Designing a minibinder against a restriction endonuclease S subunit

A lone tryptophan sits on a strand at one end of a largely helical site on the target, restriction endonuclease subunit S from Coriobacteriia. The binder is a 66-residue miniprotein that meets this site mainly through its second helix. All structures here are models, and every effect on binding is computed from them rather than measured.

Target sequence, possibly a single domain of the protein: MAQFTALSPNENWTEGRADSYYEIGIGKTPPRKEPEWFSDVKADNHVWLSIKDMGEAGTYSLDSSEYLTDAAVNGKNVRRVPAGSVLLSFKLTVGRVKIAGCNMTTNEAIACFASDDKRKLAYAYPYLRSFDYGKLGSTSSIATAVNSKTVKAMPFAMPDDLELSEFYLSTKPIYEQLLATAKESRFLAQLRDVLLPKLMSGEIDVSKVDLTQLNSHLA

Starting binder: MKRRKRRLERKLAGAIIALAKASKEYRDNKDSMSKVTRRITRATIMILQNLVEELQEKIRLIEEKM

A model of the two together, with the target as the first chain:
């Protein structure tokens, strides 16, 4: 077949580079020797996802072990990841895939697939999860197997508008349940790991705990 | 906690039924499916599998506290 088949009968599908369908970018690590960019406390700081964080179980990522301050995100041009974007690890550990459960940031080992089209976002997750990343490698034996240019250029097969819409409508409630379940699971883990030991030791006065919030999550 | 567990069990049962139905449809029809239909159907099955797994884990954690 000549590379040209302009009369292809496959109207359900296009193929191309991943960056023809998504806005793809990588995160950033601010200079470590300047501590004002980082925080161990979430508070008003930004989630800053690492490959290790992406190794946690579940479909959605909601938190990280480290955070970036507002000054870091604004002053060091750290890419903002909109909630719903699909994240791919592509350095060291290639092929971890998560959906951003909230607005966040990542380091440079993680690629963000963003789009204004929620249907394309819903499709990106299972596509990236099933992709064979060995196909992106160089033929060199010491292969720089995957870098940001390789991720942007990766082969991507996009269903046409009708198929994509049907997929989105059928999967949207499933994704909603996954996110809701993840939010509840994270809260319970925080209660178990932080609050219960302090209550058992007497460090926290139980009369000052908001039982309404606690009861709604336990009920 | 018992009422919440029952709610999650109903959601799990629904997810298992949806997964079983999608899996059967794929097994029965995959040879006649287009490439795009096969890819989309497998994608839906994967996401349903995630839901079943995450609901099962949630229920397991509740049972440990009961």
């Amino acid at each position: 077949m000549a590379q040209f088949t302009a009369l292809s009968p496959n109207e359900n599908w296009t193929e191309g580079r991943a960056d023809s369908y998504y806005e793809i970018g990588i995160g950033k690590t601010p200079p470590r020797k300047e501590p004002e960019w980082f925080s161990d406390v979430k508070a008003d700081n930004h989630v800053w996802l690492s490959i290790k964080d992406m190794g946690e179980a579940g479909t959605y990522s909601l938190d990280s072990s480290e955070y970036l301050t507002d000054a870091a995100v604004n002053g060091k041009n750290v890419r903002r990841v909109p909630a719903g974007s699909v994240l791919l690890s592509f350095k060291l550990t290639v092929g971890r895939v998560k959906i951003a459960g909230c607005n966040m940031t990542t380091n440079e080992a993680i690629a963000c697939f963003a789009s204004d089209d929620k249907r394309k976002l819903a499709y990106a997750y299972p596509y990236l999860r099933s992709f064979d990343y060995g196909k992106l490698g160089s033929t060199s034996s010491i292969a720089t197997a995957v870098n940001s240019k390789t991720v942007k250029a990766m082969p991507f097969a996009m269903p046409d508008d009708l198929e994509l819409s049907e997929f989105y409508l059928s999967t949207k409630p499933i994704y909603e349940q996954l996110l809701a379940t993840a939010k509840e699971s994270r809260f319970l883990a925080q209660l178990r790991d932080v609050l219960l030991p302090k209550l058992m030791s007497g460090e926290i006065d139980v009369s000052k705990v908001d039982l309404t919030q606690l009861n709604s999550h336990l009920a | 906690m018992k009422r919440r567990k029952r709610r999650l069990e109903r959601k799990l049962a629904g997810a298992i039924i949806a997964l079983a139905k999608a899996s059967k449809e794929y097994r029965d029809n995959k040879d006649s499916m287009s490439k795009v239909t096969r890819r989309i159907t497998r994608a839906t099955i994967m996401i349903l599998q995630n839901l079943v797994e995450e609901l099962q884990e949630k229920i397991r954690l509740i049972e440990e506290k009961m």

Each round makes one change to the best design so far and is judged against that design.

1. What happens with p.Ala43Val, in the binder's second helix? It is predicted to impair binding severely, so alanine stays. Ala43 rests against target Pro126 and Phe167, whereas the valine variant cannot be placed reliably. The space probably has no room for two extra methyl groups.

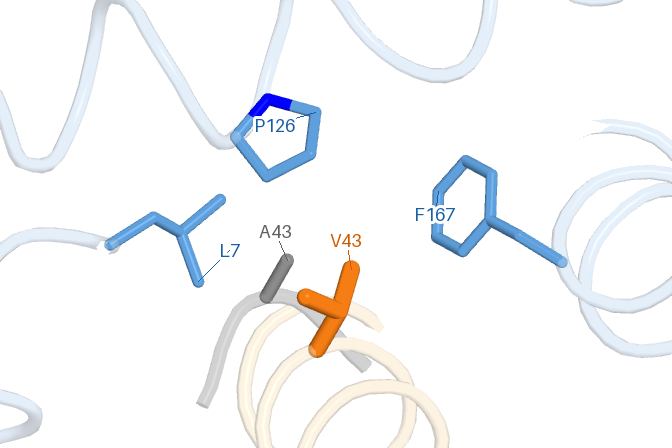
The p.Ala43Val change, with the old side chain gray, the new one orange, and target Leu7, Pro126 and Phe167 blue. In every panel, a dashed line is a polar contact in that particular model; the text follows the consensus of the predictions, so the two can differ.

2. How does p.Met46Arg fare, one turn along? The calculation strongly disfavors it, and it is dropped. Met46 lies against target Pro126 and Arg129. The variant has no dependable bound model, but repulsion between the new arginine and Arg129 is a plausible cause.

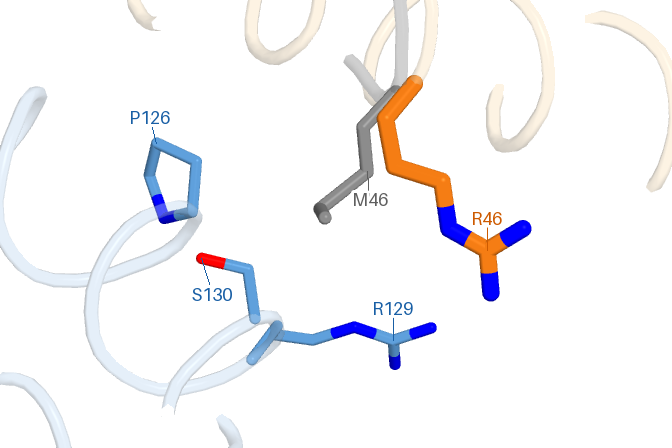
The p.Met46Arg change beside target Pro126, Arg129 and Ser130.

3. Does p.Val36Ser matter, early in the same helix? It scores about level, and valine remains. Val36 touches target Asn12, Trp13 and Pro159, while serine hydrogen-bonds to target Glu163. The binder shifts, its Ile40 trading target Glu163 for Tyr123. The new bond may offset the lost packing.

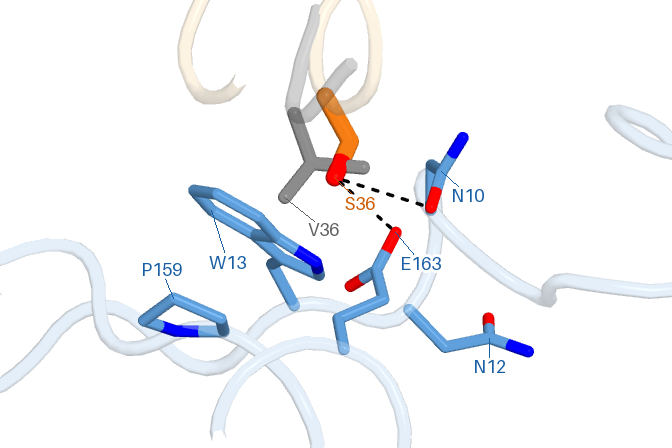
The p.Val36Ser change among target Asn12, Trp13, Pro159 and Glu163.

4. What does p.Leu48Ala do in the middle of this helix? Predicted binding is essentially unchanged, and leucine stays. Leu48 leans on target Ile174, which alanine hardly reaches in the shifted complex. That contact appears dispensable.

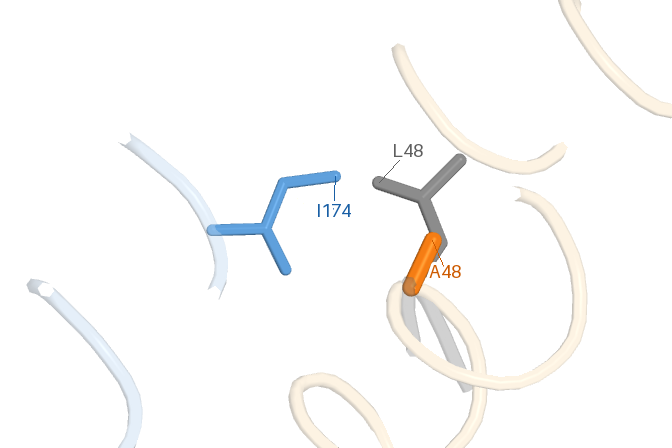
The p.Leu48Ala change next to target Ile174.

5. What about p.Ile47Gln, next door? It scores far below the best design so far and is discarded. Ile47 nestles among target Pro126, Phe167, Thr171, Ile174 and Tyr175. With glutamine, no trustworthy placement emerges, perhaps because this mostly nonpolar pocket cannot satisfy a buried amide.

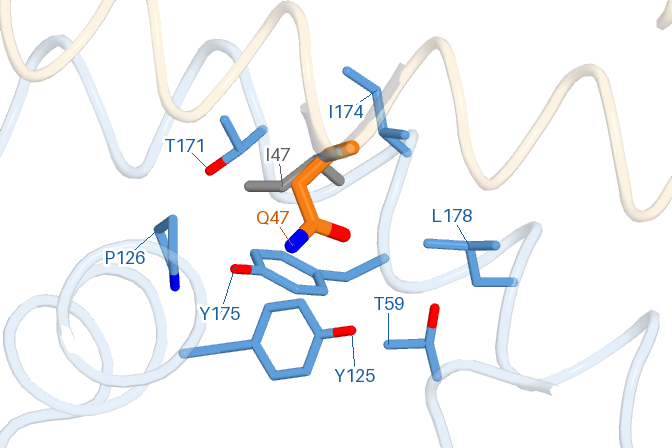
The p.Ile47Gln variant laid onto the earlier design's pose, near target Pro126, Thr171, Ile174 and Tyr175.

6. And p.Ile47Leu at the same position? It is predicted to improve binding and is carried forward. Leucine keeps target Thr171 and Tyr175, adds Tyr125, and gives up Pro126, Phe167 and Ile174. Binder Arg4 gains packing against target Glu184, while binder Arg39 leaves target Trp13, and binder Asn50 and Glu54 leave target Leu178. These contacts do not clearly explain the gain, though leucine's branching may fit the pocket more comfortably.

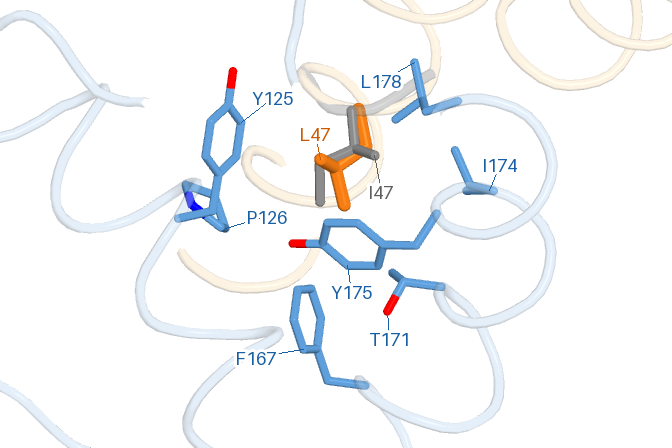
The p.Ile47Leu change among target Tyr125, Pro126, Phe167, Thr171, Ile174 and Tyr175.

7. Does p.Arg39Leu, removing a charge from the second helix, make a difference? The calculation is indifferent, so arginine stays. Arg39 lies along target Tyr123 and Tyr127, while leucine meets Phe4, Trp13, Tyr123 and Phe167. As the binder moves, its residues 40 and 47 gain contacts, but its Val36 and Arg4 lose some. The exchanges may cancel.

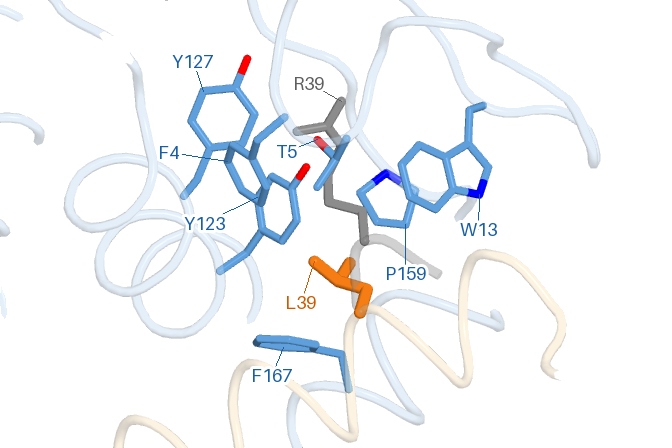
The p.Arg39Leu change with target Phe4, Trp13, Tyr123, Tyr127 and Phe167.

8. What follows from p.Leu61Ile, late in the second helix? It scores about the same and is not adopted. The binder shifts, but neither side chain holds a consistent contact with the target at this stage.

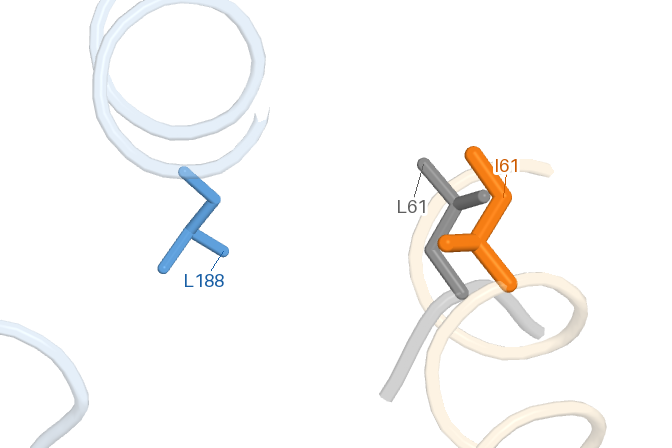
The p.Leu61Ile change near target Leu188.

9. How does p.Leu48Gln compare? It is disfavored by the calculation, and leucine remains. Glutamine only grazes target Ile174, and the repositioned binder brings its Glu54 against target Leu178. Alanine gave up the same Ile174 contact without penalty, so the cost may come from placing a polar amide beside a nonpolar surface.

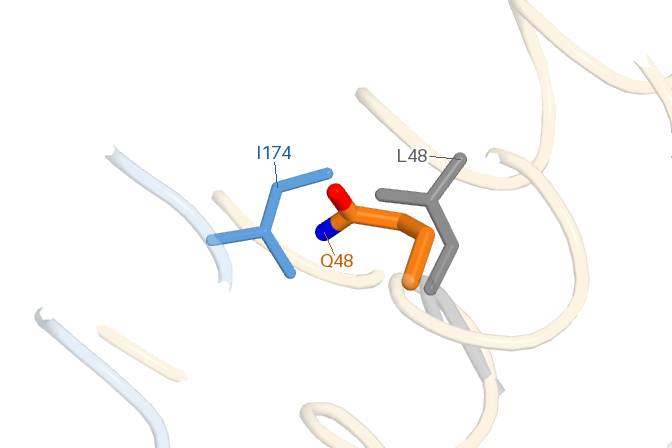
The p.Leu48Gln change next to target Ile174.

10. What is the effect of p.Ile40Leu, earlier in the helix? It scores above the best design so far and takes its place. By now Ile40 touches only target Phe167, whereas leucine, with a shift of the binder, also reaches Tyr123, Pro159 and Glu163. Moving the branch away from the backbone seems to fill this hollow better.

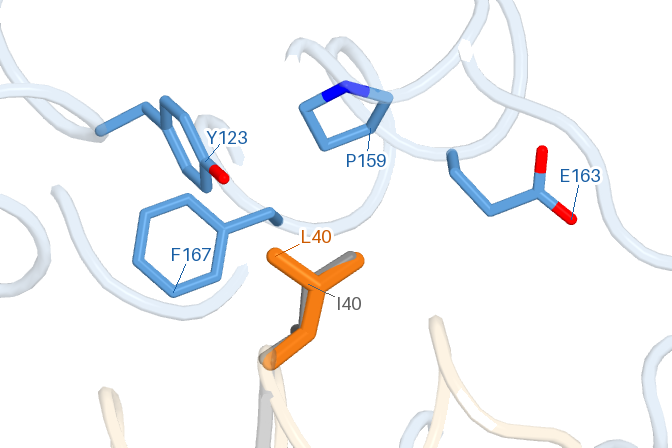
The p.Ile40Leu change among target Tyr123, Pro159, Glu163 and Phe167.

11. Where does p.Val36Gln lead? It is predicted to impair binding and is set aside. Valine now touches target Trp13, Pro159 and Glu163, while glutamine meets Asn10 and Trp13. In the shifted complex, binder Leu40 swaps target Pro159 for Trp13, and binder Lys35 and Lys58 lose packing against target Trp13 and Ser185, respectively. Since serine was tolerated earlier, length is a likelier problem than polarity.

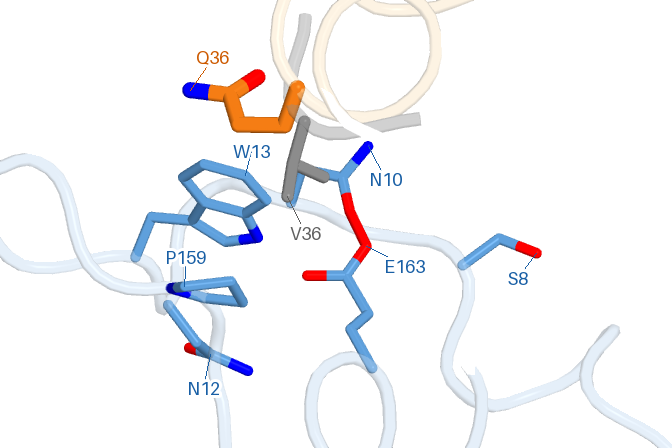
The p.Val36Gln change with target Asn10, Trp13, Pro159 and Glu163.

12. What does an aromatic ring do, in p.Leu40Phe? The variant scores below its leucine parent and is not kept. Phenylalanine retains target Tyr123, Pro159, Glu163 and Phe167 and adds Trp13. The contacts alone do not explain the decline, but the rigid ring may crowd the hollow.

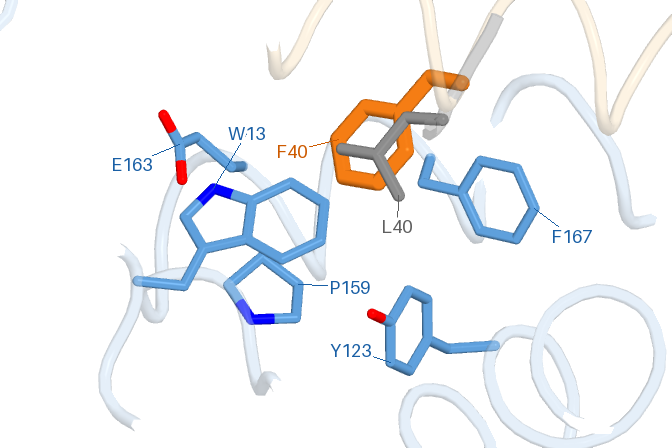
The p.Leu40Phe change among target Trp13, Tyr123, Pro159, Glu163 and Phe167.

13. And what of p.Leu40Tyr? The calculation disfavors it heavily, leaving leucine in place. Tyrosine touches the same residues as phenylalanine and hydrogen-bonds to the backbone of target Glu163, while the binder moves. That bond apparently cannot repay the cost of fitting a still larger side chain.

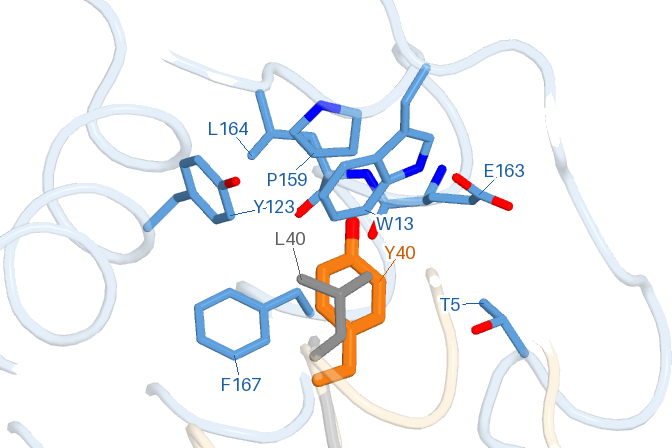
The p.Leu40Tyr change among target Trp13, Tyr123, Pro159, Glu163 and Phe167.

14. How does p.Lys58Ala fare, toward the helix's far end? It is favored by the calculation and joins the two retained leucines. Lys58 contacts target Thr181 and Ser185, hydrogen-bonding to the former's backbone and to the latter. Alanine scarcely touches either, but binder Leu8 now meets target Glu184, and binder Leu61 settles against target Ser185 and Leu188. A small, helix-friendly residue may let its neighbors approach more closely.

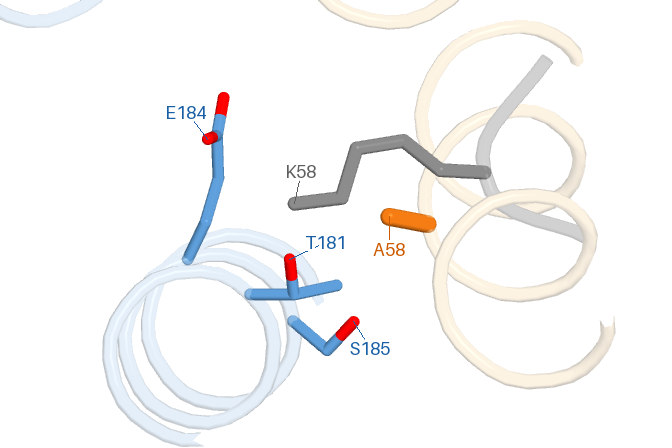
The p.Lys58Ala change beside target Thr181, Glu184 and Ser185.

15. What comes of p.Ile62Gly, near the binder's C terminus? Predicted binding holds steady, and isoleucine is retained. Ile62 rests on target Leu188, which glycine merely brushes. This peripheral contact seems to contribute little.

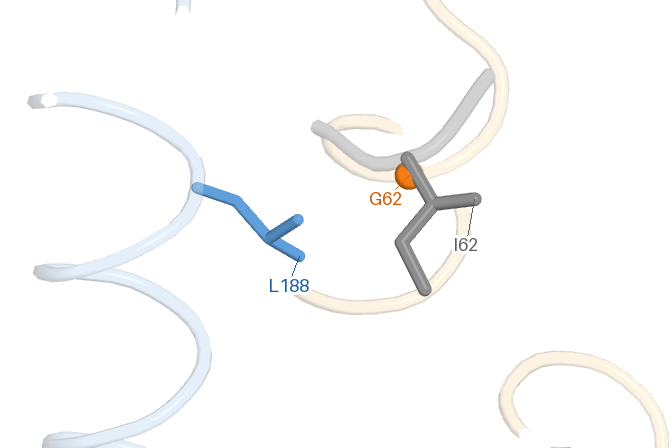
The p.Ile62Gly change near target Leu188.

16. Does p.Lys2Thr, at the start of the first helix, alter anything? It scores about even and is not carried forward. Neither residue engages the target steadily. Binder Arg60 comes close to the like-charged target Arg192, with no evident net cost.

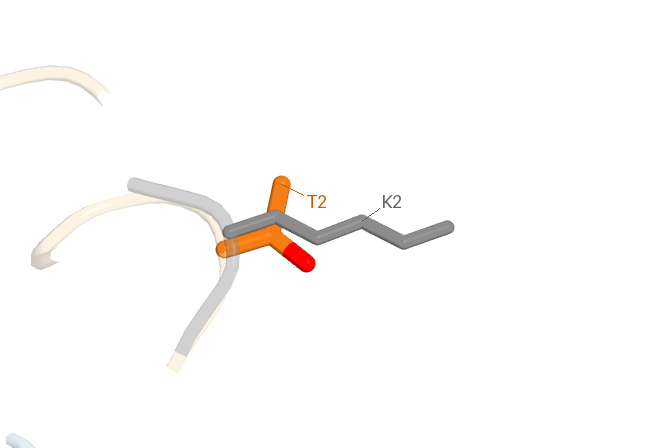
The p.Lys2Thr change, with no target residue close enough to be drawn.

The best design overall is p.Ile40Leu+p.Ile47Leu+p.Lys58Ala. It scores far above the starting binder, and its interface is predicted with confidence.

Final binder: MKRRKRRLERKLAGAIIALAKASKEYRDNKDSMSKVTRRLTRATIMLLQNLVEELQEAIRLIEEKM

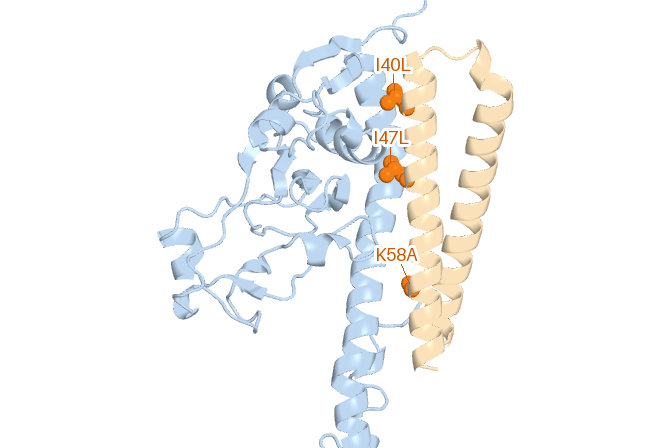
The whole final complex, with the target pale blue, the binder pale orange, and side chains that differ from the start as orange spheres.

What, then, does this target want from a binder? The predictions favor a helix with a carefully sized nonpolar face. Binder positions 40 and 47 do best with leucine, the first among target Tyr123, Pro159, Glu163 and Phe167, the second against target Tyr125, Thr171 and Tyr175. Between them, small Ala43 and uncharged Met46 cover target Pro126. Alanine is preferred to lysine at binder position 58, and a short side chain suits position 36.

Polar contacts complete the modeled interface, although no round tests them directly. Binder Asn50 and Glu54 hydrogen-bond to target Thr59, and binder Arg4 and Glu64 form salt bridges with target Glu184 and Arg192, respectively. Binder positions 2, 39, 61 and 62 tolerate the changes tried.

The calculations argue against added bulk at binder position 43, arginine at 46, aromatic rings at 40, and glutamine at 36, 47 or 48. On this surface, they appear to reward a good fit more than an extra contact or hydrogen bond.